# Side-chain chemistry at a helical site on a Shewanella acetyltransferase

A surface that mixes charged groups with small nonpolar patches poses a chemical problem: a binder must cover the hydrocarbon while replacing the hydrogen bonds that polar atoms lose when water is displaced. The site studied here, on a GCN5-related N-acetyltransferase from Shewanella, was such a surface. Every structure and every verdict on binding below came from computation, and none from experiment.

Target sequence: MNDPIELCLASKPELTAIDALEQQCFAGHCYPDFFFRQALDCWANSFWIAKNSQGIVIGYLLASTSAQADTCWILSVAVADTARGQGIGGKLISQLISALPPEVNYIHLTVAPDNPAKALYSRHGFTEYGFESDYFGESEPRVVMRYVKSAPS

Starting minibinder: SVQATIEEVEAIEDEAFAKFYGDPRAIELFRLLDDFFQRKNAYNADPTDERRQAIYDQRVLVVKRAAELQ

The two are predicted to dock like this:
């Protein structure tokens, strides 16, 4: 039996743990810590965390609004090394999808072409939508993937 | 069945993340997994015999590559 996992929206007390996950997962190429503090003000309703039974933050997903009101973007997903193989990334993605506001019909993200997460997004209904060979500059190719929300009744 | 095949491949993906994330030897396995789930999404959008068979064909490649990495 896997340990129970709690999914909830991020709040101020979790920011130190979120920064630690960012450092663990993206060492040397992390968002700065003040980015996550501002994310709580800008995108509180699409900033999800996963906690284990001991209350330790073991993953997060941050999604943002965009200039297109019907589209949000996953900006970052991080899962603790010690929690891999428990489907935490997929659980966070599913939580975002289930909590989308009525006006949001699309989720976009970028992913490096050889990143294992591409398969994870495909598993959750994302499809390839575009490609840019220099999305974040020279030698930084990214696939743009898109999820299309099913119409409610 | 298609659903049983999807569940089998989902389990393979879960194990691959646990064992091989970041391992260059597993790049092809993750590519095959991505292609499998793209085929699943196409089948769910329009379930034809051809798309069902494409799922079964890709499952064979995933299982073979996963076994080679053991």
């Amino acid at each position: 039996m896997n340990d129970p996992i709690e999914l909830c929206l991020a709040s101020k007390p979790e920011l130190t743990a979120i920064d630690a996950l960012e450092q663990q997962c993206f060492a040397g190429h992390c968002y700065p810590d003040f980015f996550f503090r501002q994310a709580l003000d800008c995108w509180a309703n699409s900033f999800w965390i996963a906690k284990n039974s001991q209350g330790i933050v073991i993953g997060y997903l941050l999604a943002s609004t965009s200039a297109q009101a019907d589209t949000c973007w996953i900006l970052s997903v991080a899962v603790a090394d010690t929690a891999r193989g428990q489907g935490i990334g997929g659980k966070l993605i599913s939580q975002l999808i289930s909590a989308l506001p009525p006006e949001v019909n699309y989720i976009h993200l970028t992913v490096a072409p050889d990143n294992p997460a591409k398969a994870l997004y495909s598993r959750h209904g994302f499809t390839e939508y575009g490609f840019e060979s220099d999305y974040f500059g020279e030698s930084e190719p990214r696939v743009v993937m898109r999820y299309v929300k099913s119409a409610p009744s | 069945s298609v659903q049983a095949t999807i569940e089998e491949v989902e389990a393979i993906e879960d194990e691959a993340f646990a064992k091989f994330y970041g391992d260059p030897r597993a790049i092809e396995l993750f590519r095959l997994l991505d292609d499998f789930f793209q085929r699943k999404n196409a089948y769910n959008a329009d379930p034809t015999d051809e798309r069902r068979q494409a799922i079964y064909d890709q499952r064979v490649l995933v299982v073979k590559r996963a076994a080679e990495l053991q």

The site centred on a target helix running through P116 to R123, flanked by loops and strands. The binder had 70 residues, so any higher number belongs to the target. Its first helix placed E10, E13 and D14 against R123, and F17 against P116 and L120. Its second helix followed the site from F30, at P116, to N41, at G125. Each design was compared with the baseline, the best design up to that point.

## Y21->M

Y21, in the binder loop between these helices, rested against target R84 and P116. Replacing it with methionine was predicted to boost binding, and this design became the baseline. M21 kept both partners, while binder E13 lost a hydrogen bond to the L120 backbone. A flexible, nonpolar chain may have fitted between proline and the arginine stem more easily than a rigid ring.

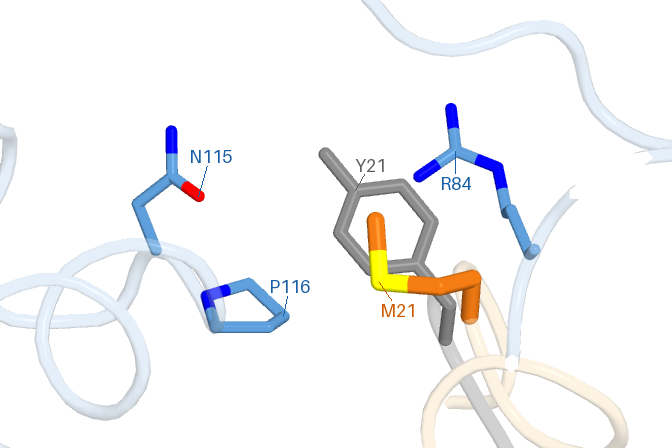
Y21->M near target R84, N115 and P116, with the old side chain gray, the new one orange and target residues blue. These views use one predicted model apiece and draw its polar contacts as dashes; only those that persist from model to model count as bonds in the text.

## A11->D

A11, on the first helix, had no stable contact with the target. With aspartate there, predicted binding was essentially unchanged, and the edit was dropped. D11 found no partner either, which probably explains why its charge mattered so little.

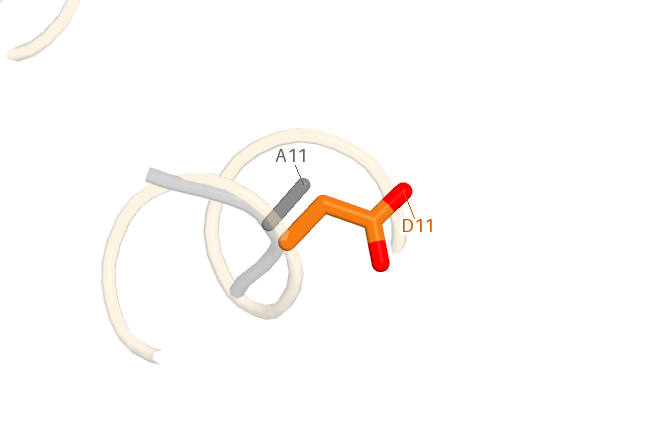
A11->D, with no target residue near enough to be drawn.

## F30->Y

The ring of binder F30 lay against target P116. The tyrosine version was predicted to bind worse. Y30 still met P116, and binder E13 gained contacts with A119 and the L120 backbone, so the contacts did not explain the decline. The added hydroxyl may have been poorly accommodated at this nonpolar spot.

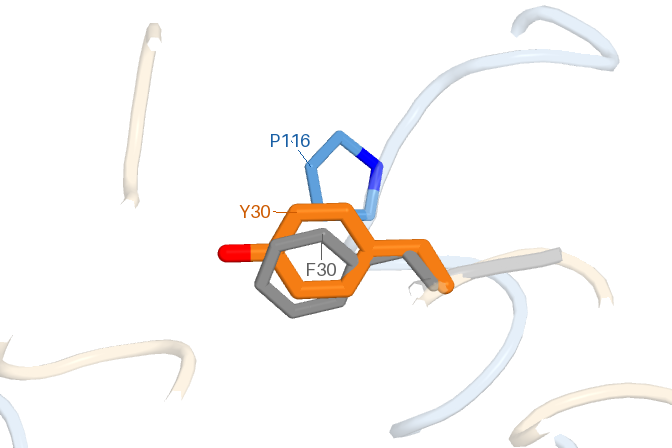
F30->Y beside target P116.

## F17->M

F17, on the first helix, covered target P116 and L120. Methionine left predicted binding about where it was, and F17 stayed. M17 gave up both contacts and only grazed R84, while E13 recovered its hydrogen bond to the L120 backbone. Why losing the ring cost so little was unclear.

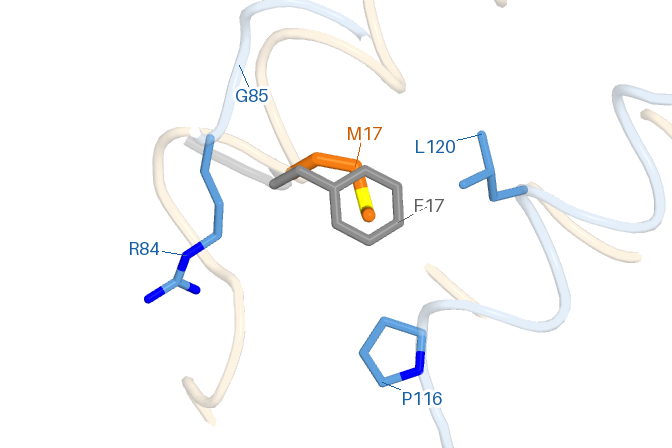
F17->M among target R84, G85, P116 and L120.

## F37->Y

Midway along the interface, binder F37 sat against target S122 and R123. Adding a hydroxyl was predicted to diminish binding sharply. Y37 retained both contacts, and E13 again bonded to the L120 backbone. No lost contact accounted for the result, although a hydroxyl pushed into a snug space without a partner would plausibly be costly.

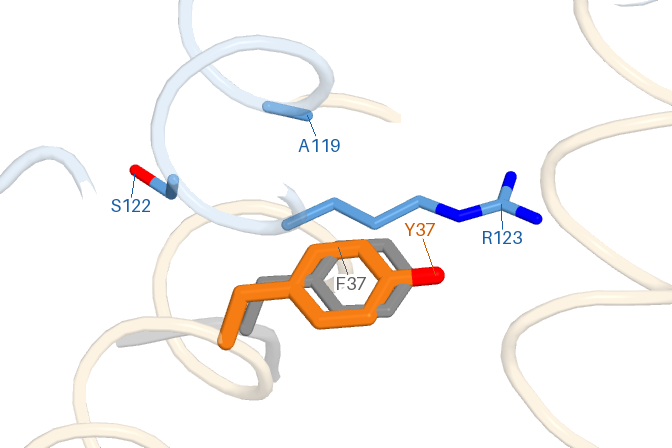
F37->Y with target A119, S122 and R123.

## Q38->D

Q38, on the second helix, only brushed target S122 and E128. The aspartate design was predicted to bind far worse. D38 formed a hydrogen bond with S122, but binder N41 lost its bond to the F126 backbone. A negative charge near E128 was probably unwelcome, and the shorter chain may have disturbed the local polar contacts.

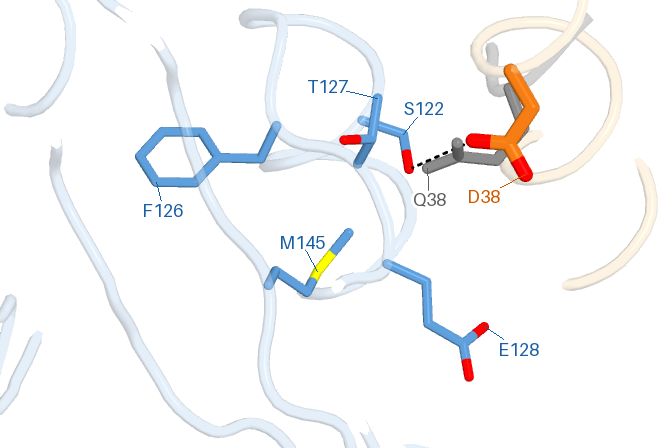
Q38->D near target S122, F126 and E128.

## F17->V

Valine was next substituted for F17, the ring over target P116 and L120. This design was predicted to bind worse. V17 made only a glancing contact with G85, though E13 regained its bond to L120. Short, branched and a poor helix former, valine may have been a less adaptable substitute than methionine.

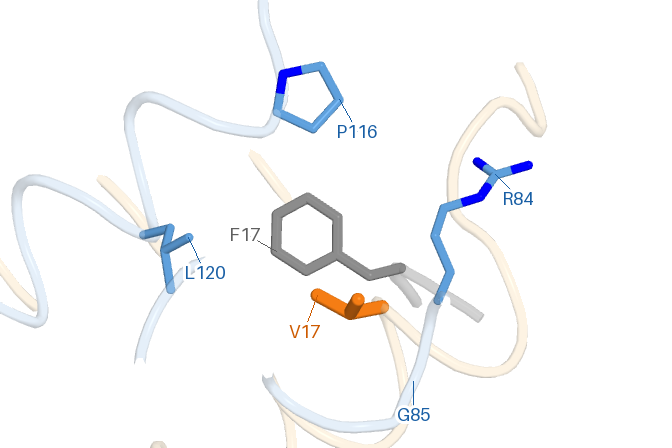
F17->V among target R84, G85, P116 and L120.

## Q38->L

Leucine replaced binder Q38 and its light contacts with target S122 and E128. The edit was predicted to diminish binding greatly. L38 pressed against S122 but could offer no side-chain hydrogen bond. Since both an acid and a hydrocarbon fared badly, the position appeared to need glutamine's long, neutral, polar chain.

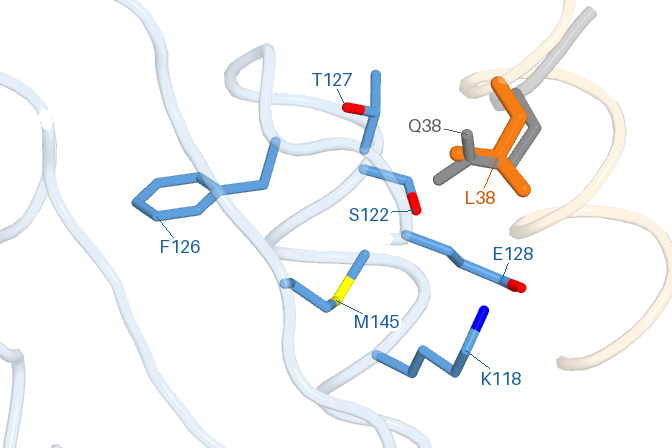
Q38->L near target K118, S122, F126 and E128.

## F37->Q

Glutamine took the place of the F37 ring against target S122 and R123. The design was predicted to bind far worse. Its position on the target could not be modelled reliably, so no new contacts could be assigned. Together with the tyrosine result, this suggested a need for a large, wholly nonpolar side chain.

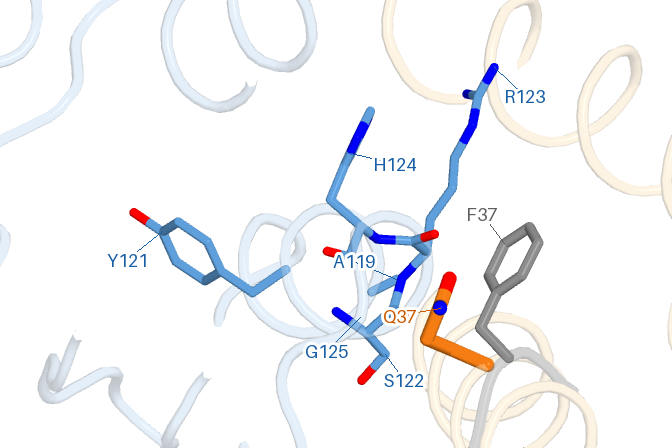
F37->Q, laid onto the earlier design's pose, near target A119, S122 and R123.

## E13->L

E13, on the first helix, formed a salt bridge with target R123. With leucine in its place, the design was predicted to bind better and became the baseline, now carrying M21 and L13. L13 nestled against A119 and R123. Covering the alanine methyl and the arginine's hydrocarbon stem was probably worth more than the salt bridge, especially with binder E10 available to pair with the charge.

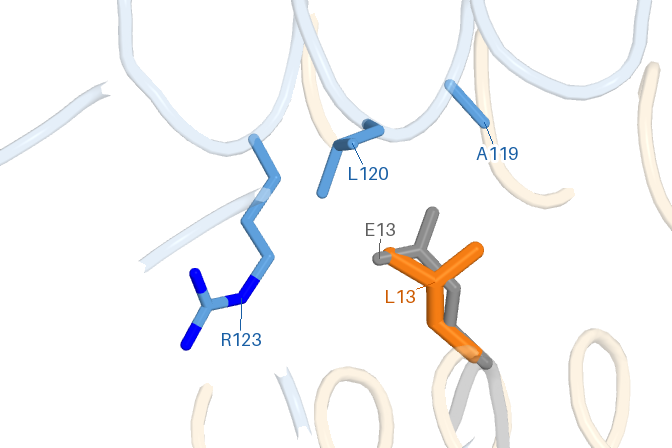
E13->L beside target A119, L120 and R123.

## D34->I

Binder D34 touched target K118 and A119, formed a salt bridge with K118 and hydrogen-bonded to S122, although it also lay near the like charge of E128. Isoleucine was predicted to diminish binding severely. I34 kept the nonpolar contacts but neither polar bond, and binder Q38 no longer lay snugly against S122. Those bonds apparently outweighed any repulsion from E128.

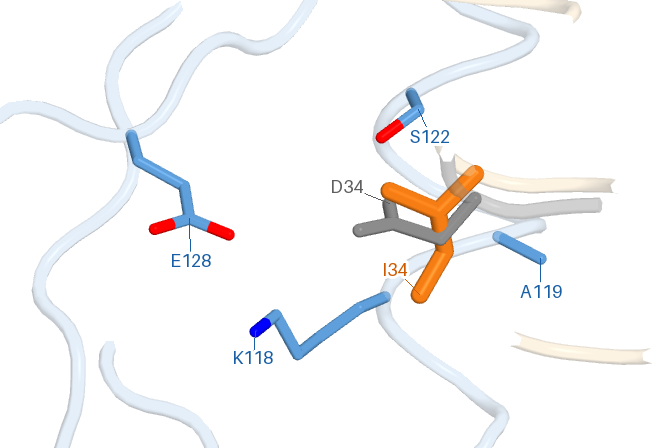
D34->I among target K118, A119, S122 and E128.

## F30->L

Leucine was substituted for F30, the second-helix ring against target P116. The resulting design was predicted to bind much worse. L30 still reached P116, so no partner was lost outright. A flat aromatic face often suits proline, and the two F30 edits together suggested a preference for a ring without a polar tip.

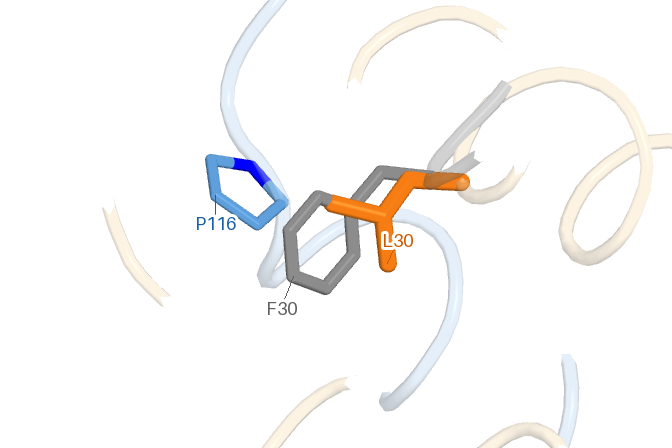
F30->L beside target P116.

## F17->Q

Binder F17, still spanning target P116 and L120, was changed to glutamine. This was predicted to diminish binding. Q17 merely skimmed R84 and L120. Glutamine is close to the tolerated methionine in length, so its polar end was the likelier liability beside this nonpolar patch.

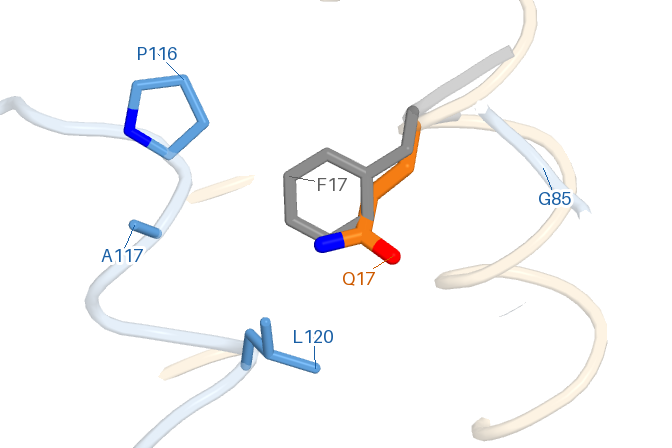
F17->Q near target G85, P116, A117 and L120.

## N41->D

N41, on the second helix, hydrogen-bonded to the backbone of target S122 and F126 and leaned on G125. The aspartate design was predicted to bind far worse. D41 kept only faint contacts with S122 and G125 through T127. Binder Q38 also lost its hold on S122 and F126, bonding to E128 instead. Aspartate has asparagine's shape but cannot donate a side-chain hydrogen bond, which probably unravelled this network.

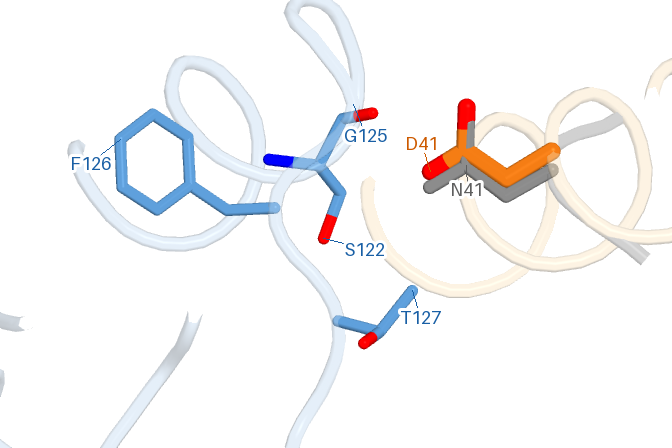
N41->D with target S122, G125, F126 and T127.

## N41->K

Lysine then replaced N41, the binder's link to target S122, G125 and F126. It was predicted to diminish binding substantially. K41 bonded to the G125 backbone and lay along G125 and T127, but both original hydrogen bonds vanished. Binder Q38 loosened against S122, and K40 lost its bond to the R123 backbone. A donor alone seemed insufficient without the compact geometry of the amide.

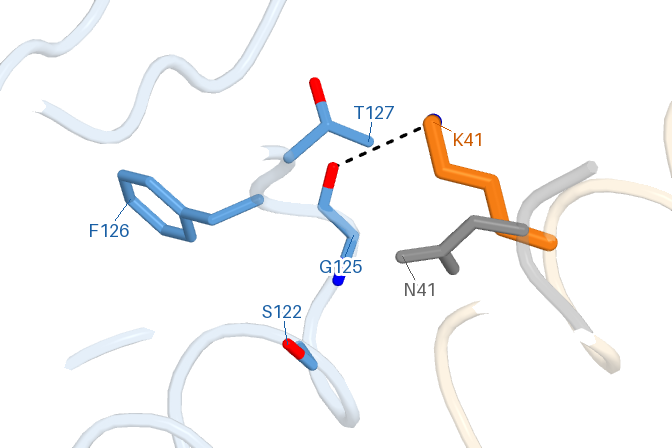
N41->K with target S122, G125, F126 and T127.

## K40->R

K40, on the second helix, hydrogen-bonded to the backbone of target R123. The arginine design was predicted to bind about as well as the baseline and was not adopted. R40 bonded to the backbone of both S122 and R123. Either cation could presumably satisfy the exposed carbonyls at the end of the target helix.

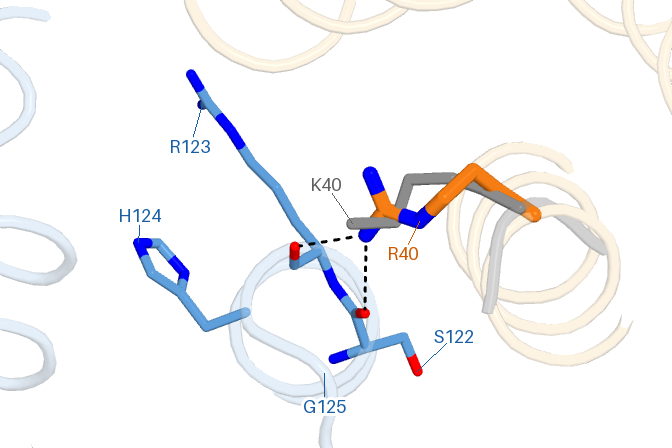
K40->R near target S122, R123, H124 and G125.

## F17->W

Tryptophan replaced binder F17 over target P116 and L120. This design was predicted to bind worse. W17 kept L120 but traded P116 for A117. The larger ring may have been too bulky to settle in the same place, leaving medium-sized, nonpolar phenylalanine and methionine as the best fits tried.

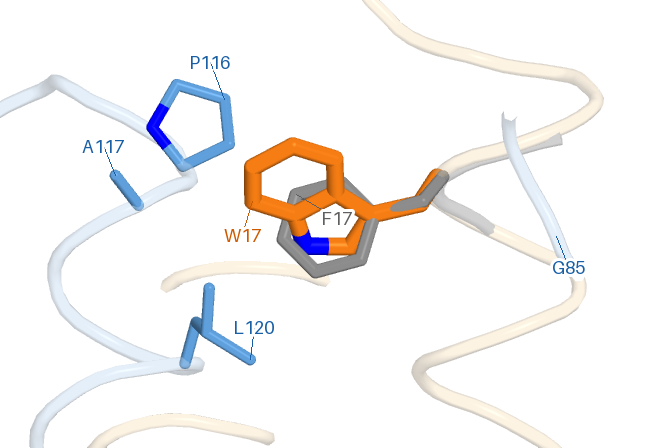
F17->W near target G85, P116, A117 and L120.

## F37->Y with L13 present

Tyrosine again replaced F37 against target S122 and R123, this time in the baseline containing L13. The design was predicted to bind worse, though by less than before. Y37 kept both partners, but binder Q38 lost its close fit to S122 and K40 its bond to the R123 backbone. The hydroxyl may have nudged the second helix out of position.

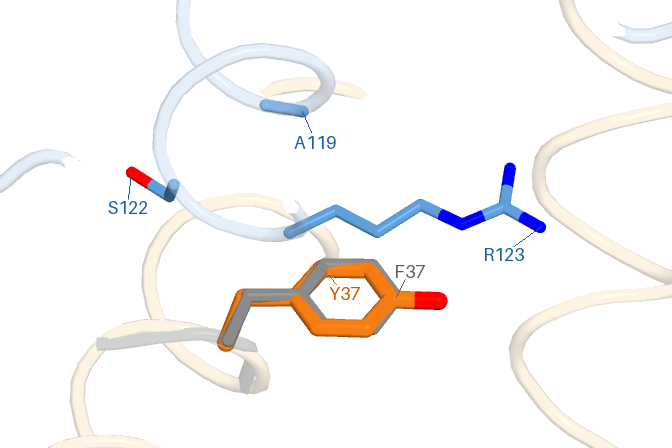
F37->Y with target A119, S122 and R123.

## What the predictions favored

The best design carried Y21->M and E13->L. It was predicted to bind far better than the starting minibinder, and its interface was modelled with confidence.

Final minibinder: SVQATIEEVEAILDEAFAKFMGDPRAIELFRLLDDFFQRKNAYNADPTDERRQAIYDQRVLVVKRAAELQ

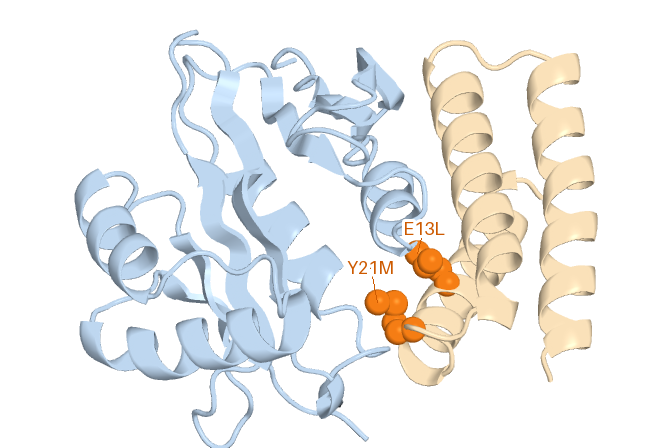
The final complex, with the target pale blue, the binder pale orange and the side chains that differ from the start as orange spheres.

The predictions favored nonpolar cover along the target helix: leucine at binder position 13 against A119 and R123, methionine at 21 against R84 and P116, and phenylalanine at 30 against P116 and at 37 against S122 and R123. Position 17, beside P116 and L120, suited phenylalanine and tolerated methionine.

Beside that cover, they favored precisely placed polar groups. Binder D34 paired with target K118 and S122, while the neutral amides of Q38 and N41 bonded to S122 and the F126 backbone. Lysine or arginine served at 40. E10 kept its salt bridge with R123 but was never varied.

The predictions disfavored tyrosine at 30 or 37, loss of either ring, and valine, glutamine or tryptophan at 17. They also argued against hydrocarbon at 34 or 38, an acid at 38, and either charge at 41.